Scientist: A proline in a short loop between two helices marks the site on our target, the bacterial UPF0352 protein Spea_1764. The binder is a nanobody, numbered sequentially along its chain.

Target: MAIQSKYSNAQVESIIAELLAVLEKHQSPTDLSLMALGNCVTHLLQKKVPAEAREVVAEQFAKALSRSVKS

Starting nanobody: QLQLVESGGGLVQPGGSLRLSCEASGSTSIIHSMAWYRQAPGKQRELVAWILSIGITYYADSVKGRFTISRDNAKNTVYLQMNSLRPEDTAIYYCAAGTVSKSGPIDHWGKGTPVTVSS

The two are predicted to dock like this:
Amino acid sequence: MAIQSKYSNAQVESIIAELLAVLEKHQSPTDLSLMALGNCVTHLLQKKVPAEAREVVAEQFAKALSRSVKS
Amino acid sequence: QLQLVESGGGLVQPGGSLRLSCEASGSTSIIHSMAWYRQAPGKQRELVAWILSIGITYYADSVKGRFTISRDNAKNTVYLQMNSLRPEDTAIYYCAAGTVSKSGPIDHWGKGTPVTVSS
Repeated sequence: MAIQSKYSNAQVESIIAELLAVLEKHQSPTDLSLMALGNCVTHLLQKKVPAEAREVVAEQFAKALSRSVKS
Repeated sequence: QLQLVESGGGLVQPGGSLRLSCEASGSTSIIHSMAWYRQAPGKQRELVAWILSIGITYYADSVKGRFTISRDNAKNTVYLQMNSLRPEDTAIYYCAAGTVSKSGPIDHWGKGTPVTVSS
């Protein structure tokens, strides 16, 4: 693995823009959007995180989100 | 092809320390996570520590507070600092990686480095 910074701001911003565009295309209200995005996170954790670590990673993700929305 | 090469194993007395290293090389695929697993004789391989490329970590309960996983971004290297070693830590320790190109959390394994904790 390349254990170093490997994602450009442009790559990240492009992905975010496309995700938000999908929600806009469906005219998704906030509750549906949060449900859809939350399920995407769940699927990624289930597919990419070892079973033993999933709950810990999910907790860290939730804490980071909580901190981010307070600013 | 991604290659994982472990080093740093050996014989150590109880209470001692070892630092394992694993260097990843030869891959064109993005590595999203790296881990250390161990397998003692007669037991199943178990996850010891796991680190996501963005710094999130996990530790098995049996090693919390004694082992630390870390990485060197410049060298594609992950480390396992093992302190306060116990005979129960005796095992072959395997480096493992998960890449973005494959399904599943772990898709590549090193050959392992033996660690023996004995008086």

Colleague: Every structure and binding effect here is a model's plausible guess, not a measurement.

Scientist: Does the nanobody change I56V, in CDR2, weaken or strengthen binding?

Colleague: Neither; predicted binding is steady. Isoleucine lies against target Q60, while the shorter valine meets target V57. Trading one contact for another seems to even out, and the start remains the running best.

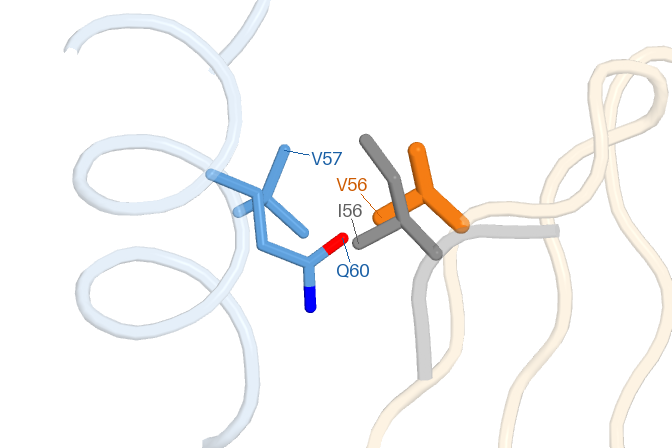
I56V with target V57 and Q60, showing the old side chain in gray, the new in orange and target residues in blue. Throughout, dashed lines are the polar contacts of just the one model drawn; the text follows the consensus of the predictions, so the two can differ.

Scientist: Is S103Q, in CDR3, worth pursuing?

Colleague: Not for binding, which is predicted to be about unchanged. Serine and glutamine both only graze target K48, so the longer polar side chain apparently finds little to do. We leave it behind.

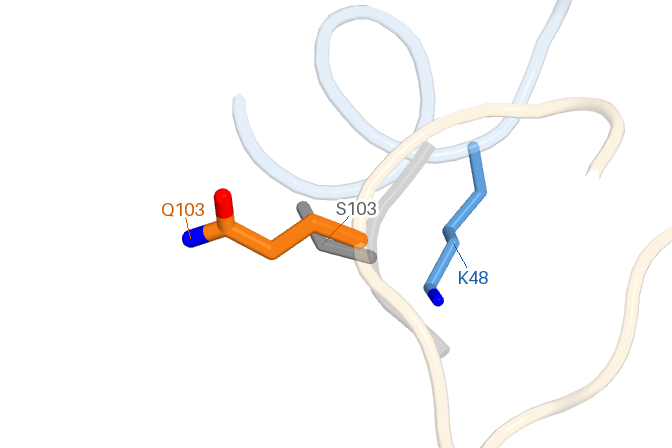
S103Q with target K48.

Scientist: How would you describe the impact of Y58N/P105M?

Colleague: Negative, the model suggests. In the running best, Y58 in CDR2 rests on target E52, A53 and V56, and P105 in CDR3 on target K48, V49 and P50. The variant has no reliable pose and is dropped. Losing either ring could cost packing, but this step cannot separate them.

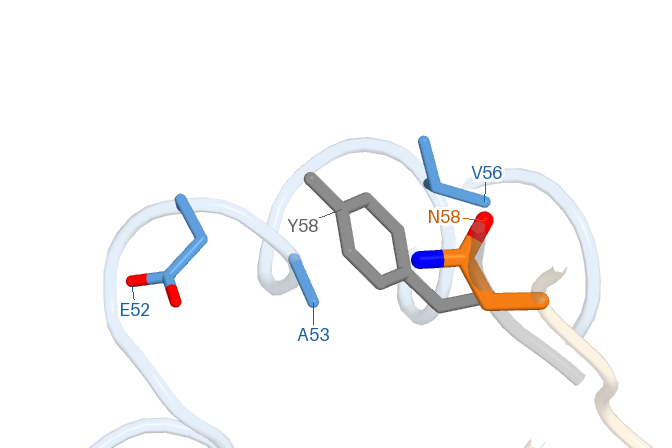
Y58N with target E52, A53 and V56.

Scientist: Categorise Y58H alone: affinity-enhancing, affinity-reducing or affinity-neutral.

Colleague: Affinity-reducing, as modelled, so tyrosine stays. The variant cannot be placed with confidence. Histidine's smaller, more polar ring may cover target A53 and V56 less well.

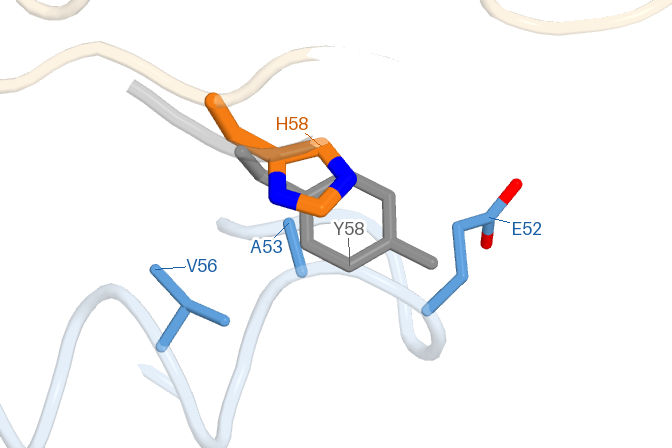
Y58H with target E52, A53 and V56.

Scientist: Describe the predicted binding consequence of Y58F.

Colleague: None. Phenylalanine covers target E52, A53 and V56 as tyrosine does, suggesting that the ring matters and the hydroxyl is dispensable. The running best is still the start.

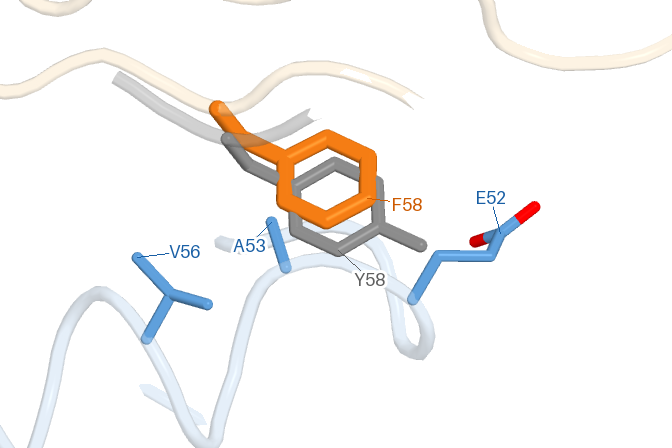
Y58F with target E52, A53 and V56.

Scientist: Is S33D/T57I deleterious to binding?

Colleague: Yes, deleterious in the prediction, and it is discarded. Beforehand, S33 in CDR1 has no consistent contact, and T57 in CDR2 makes a backbone hydrogen bond to target Q60. Afterwards the pose is too uncertain to show whether the added charge or the greasier side chain is responsible.

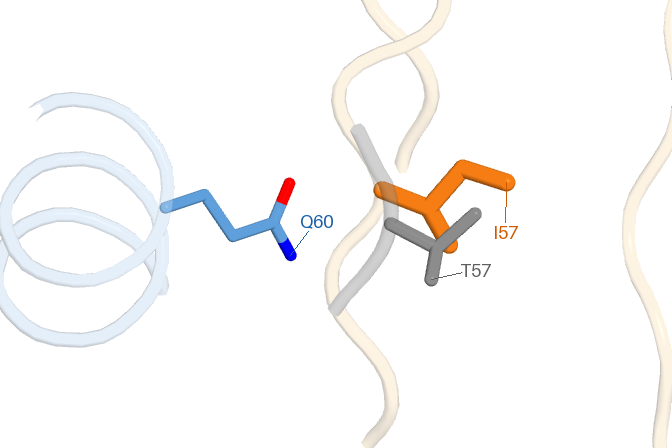
T57I with target Q60.

Scientist: Does S33I/W50F weaken or strengthen binding?

Colleague: Neither; modelled binding holds level. The binder's I33 now reaches target P50. In CDR2, F50 keeps tryptophan's contacts with target P50 and V57 but exchanges V49 for A53. New nonpolar contact may offset the smaller ring, though neither change is isolated. Neither is carried forward.

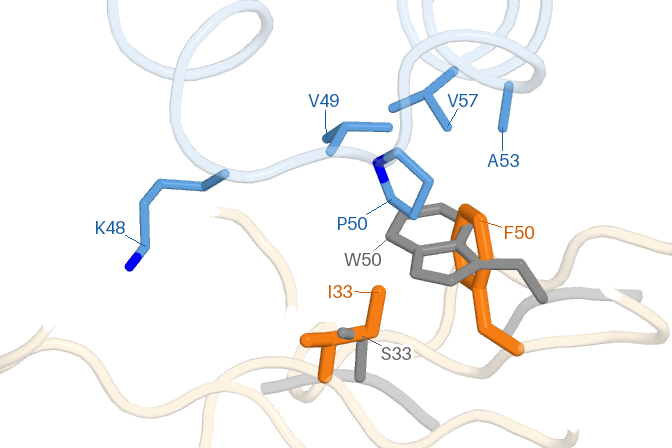
S33I/W50F with target K48, V49, P50, A53 and V57.

Scientist: Is H32D, in CDR1, worth pursuing?

Colleague: Yes, it is predicted to bind far better and becomes the running best. Histidine presses against target K48, whereas aspartate only brushes it, and the pose shifts. The contacts alone don't explain so large a gain. A negative charge may suit this lysine-rich site, or removing the ring may let the nanobody settle differently.

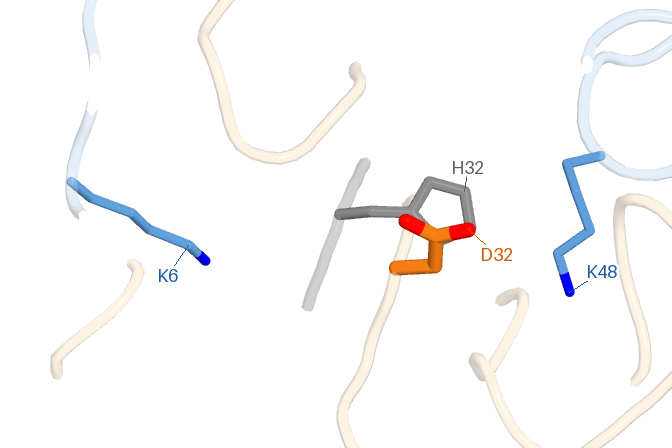
H32D with target K6 and K48.

Scientist: On that background, how would you describe the impact of S53Y, in CDR2?

Colleague: Most likely negative, by the prediction, so serine stays. Serine skims target K6 and Y7, while tyrosine leans firmly on K6. The closer contact doesn't help, perhaps because a bulky ring is awkward beside the target's N-terminal stretch.

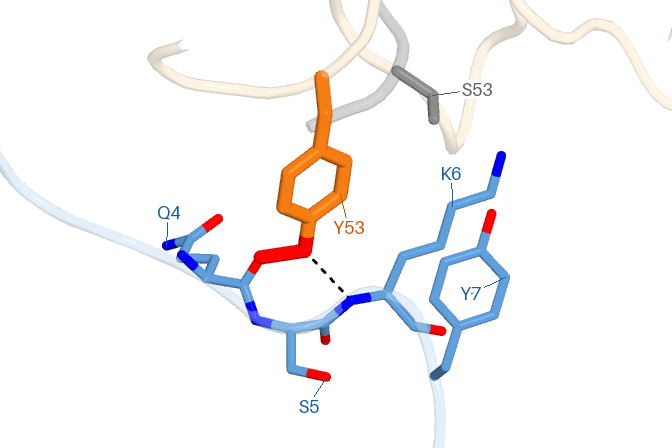
S53Y with target Q4, S5, K6 and Y7.

Scientist: Which affinity category does Y58I fall into?

Colleague: Strongly affinity-reducing, as computed, and it is dropped. Tyrosine's seat on target E52, A53 and V56 gives way to an unresolved pose. Hydrophobicity alone seems insufficient, since a branched side chain cannot offer a broad, flat face.

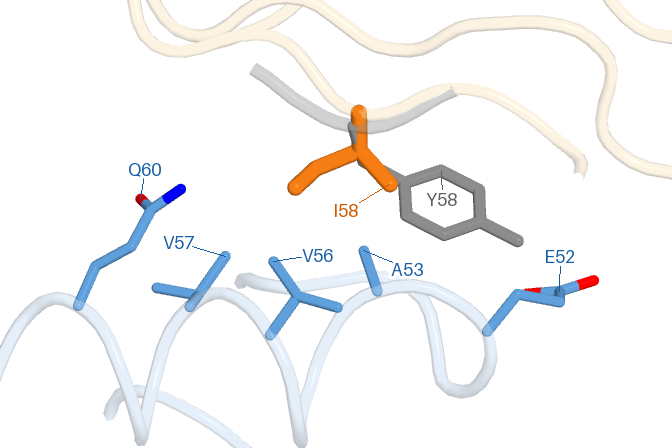
Y58I with target E52, A53, V56, V57 and Q60.

Scientist: Give me a verdict on the predicted binding consequence of D32Y/S53F.

Colleague: Decline. It is a large one, so the running best stands. The small binder residues D32 and S53 lightly touch the target, the first at K48 and the second at K6 and Y7. With rings at both positions, no dependable pose emerges. Lost charge or crowding could contribute, and neither change can be singled out.

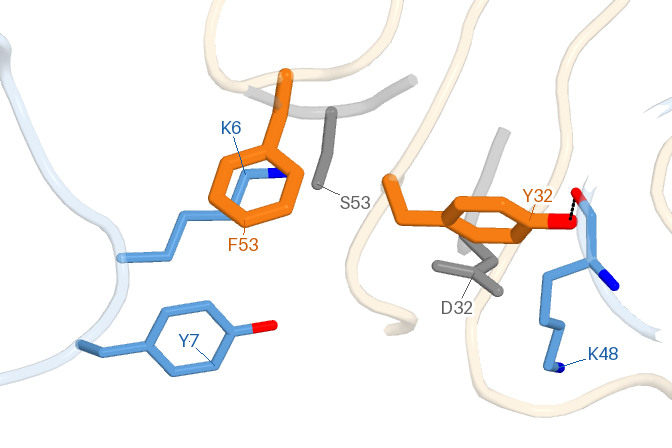
D32Y/S53F with target K6, Y7 and K48.

Scientist: Is I30S/K102G deleterious to binding?

Colleague: No; it is predicted to be advantageous and becomes the running best. In CDR1, neither I30 nor S30 contacts the target consistently. In CDR3, G102 retains the backbone hydrogen bond to target K48 and V100 gains one, while G104 loses its bond to target K47. Glycine may let the loop adjust while removing a positive charge near these lysines, but the credit belongs to the pair.

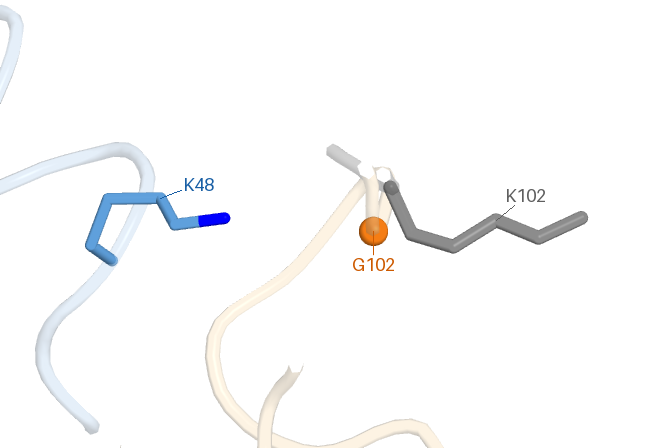
K102G with target K48.

Scientist: Does I56F weaken or strengthen binding?

Colleague: It strengthens predicted binding and joins the running best. Isoleucine at this stage sits against target V57, whereas phenylalanine lies against target Q60 and F61. The ring plausibly gains by reaching an aromatic partner that isoleucine and valine miss.

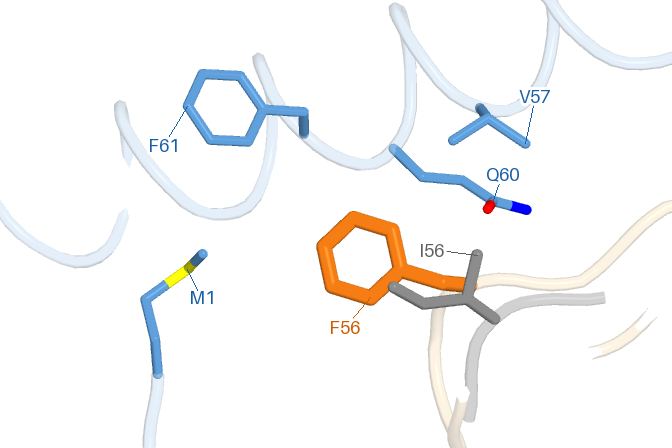
I56F with target M1, V57, Q60 and F61.

Scientist: Is Y58R worth pursuing?

Colleague: No, it is expected to bind far worse. Arginine keeps tyrosine's contacts with target A53 and V56, but hydrogen-bonds to the backbone of target E52 instead of lying against that residue. The binder's framework L47 also loses target P50. A flexible, charged chain apparently cannot replace the ring, even beside a glutamate.

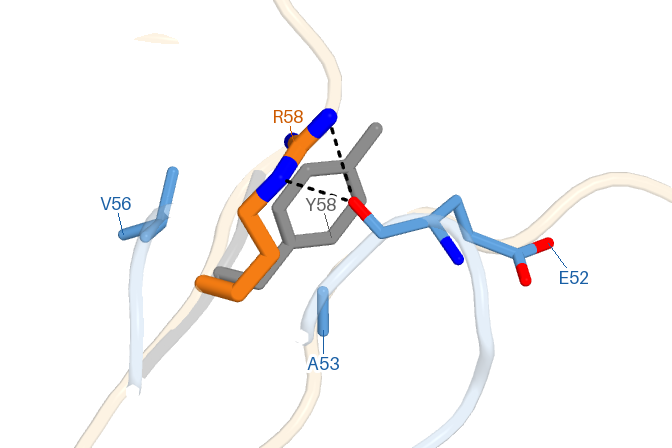
Y58R with target E52, A53 and V56.

Scientist: How would you describe the impact of G102L?

Colleague: Probably negative, going by the model, so glycine stays. Leucine loses glycine's backbone hydrogen bond to target K48 and only grazes target K47. The binder's V100 also lets go of K48, while its S101 and G104 bond there instead. Leucine may push the loop into a less favorable arrangement.

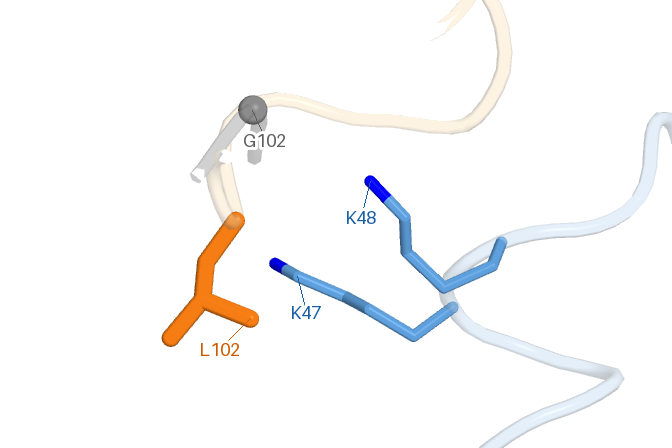
G102L with target K47 and K48.

Scientist: Categorise I31Y, in CDR1: does it enhance affinity, reduce it or leave it alone?

Colleague: It reduces predicted affinity and is not kept. Both side chains scarcely reach target K6, and binder D32 even gains a salt bridge to target K48. The contacts don't account for this loss.

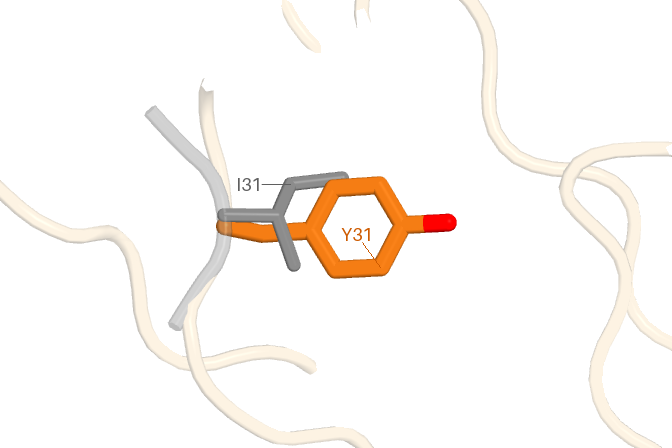
I31Y, with no target residue near enough to be drawn.

Scientist: Which design ranks best overall?

Colleague: The I30S/H32D/I56F/K102G variant, predicted to bind far better than the start, with moderate confidence in its interface.

Its sequence: QLQLVESGGGLVQPGGSLRLSCEASGSTSSIDSMAWYRQAPGKQRELVAWILSIGFTYYADSVKGRFTISRDNAKNTVYLQMNSLRPEDTAIYYCAAGTVSGSGPIDHWGKGTPVTVSS

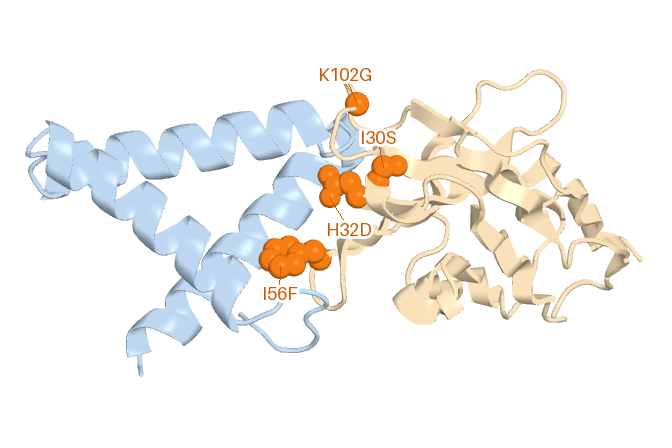
The whole final complex, with the target pale blue, the binder pale orange and side chains that differ from the start as orange spheres.

Scientist: So what does this target want from a binder?

Colleague: The predictions favor aromatic CDR2 side chains along the target helix: tyrosine or phenylalanine at binder position 58 over target E52, A53 and V56, and phenylalanine at 56 against target Q60 and F61. Between them, binder T57 makes a backbone hydrogen bond to Q60. The binder's nonpolar L47, W50 and P105 surround target P50, while its T99, V100 and G102 hold target K48 through backbone hydrogen bonds.

They also favor a small, acidic aspartate at binder position 32 and glycine at 102, the latter accompanied by serine at 30. They disfavor histidine, isoleucine or arginine at 58, leucine at 102, and tyrosine at 31 or 53. Added bulk appears useful where it reaches target F61, but is best avoided near target K6 and K48.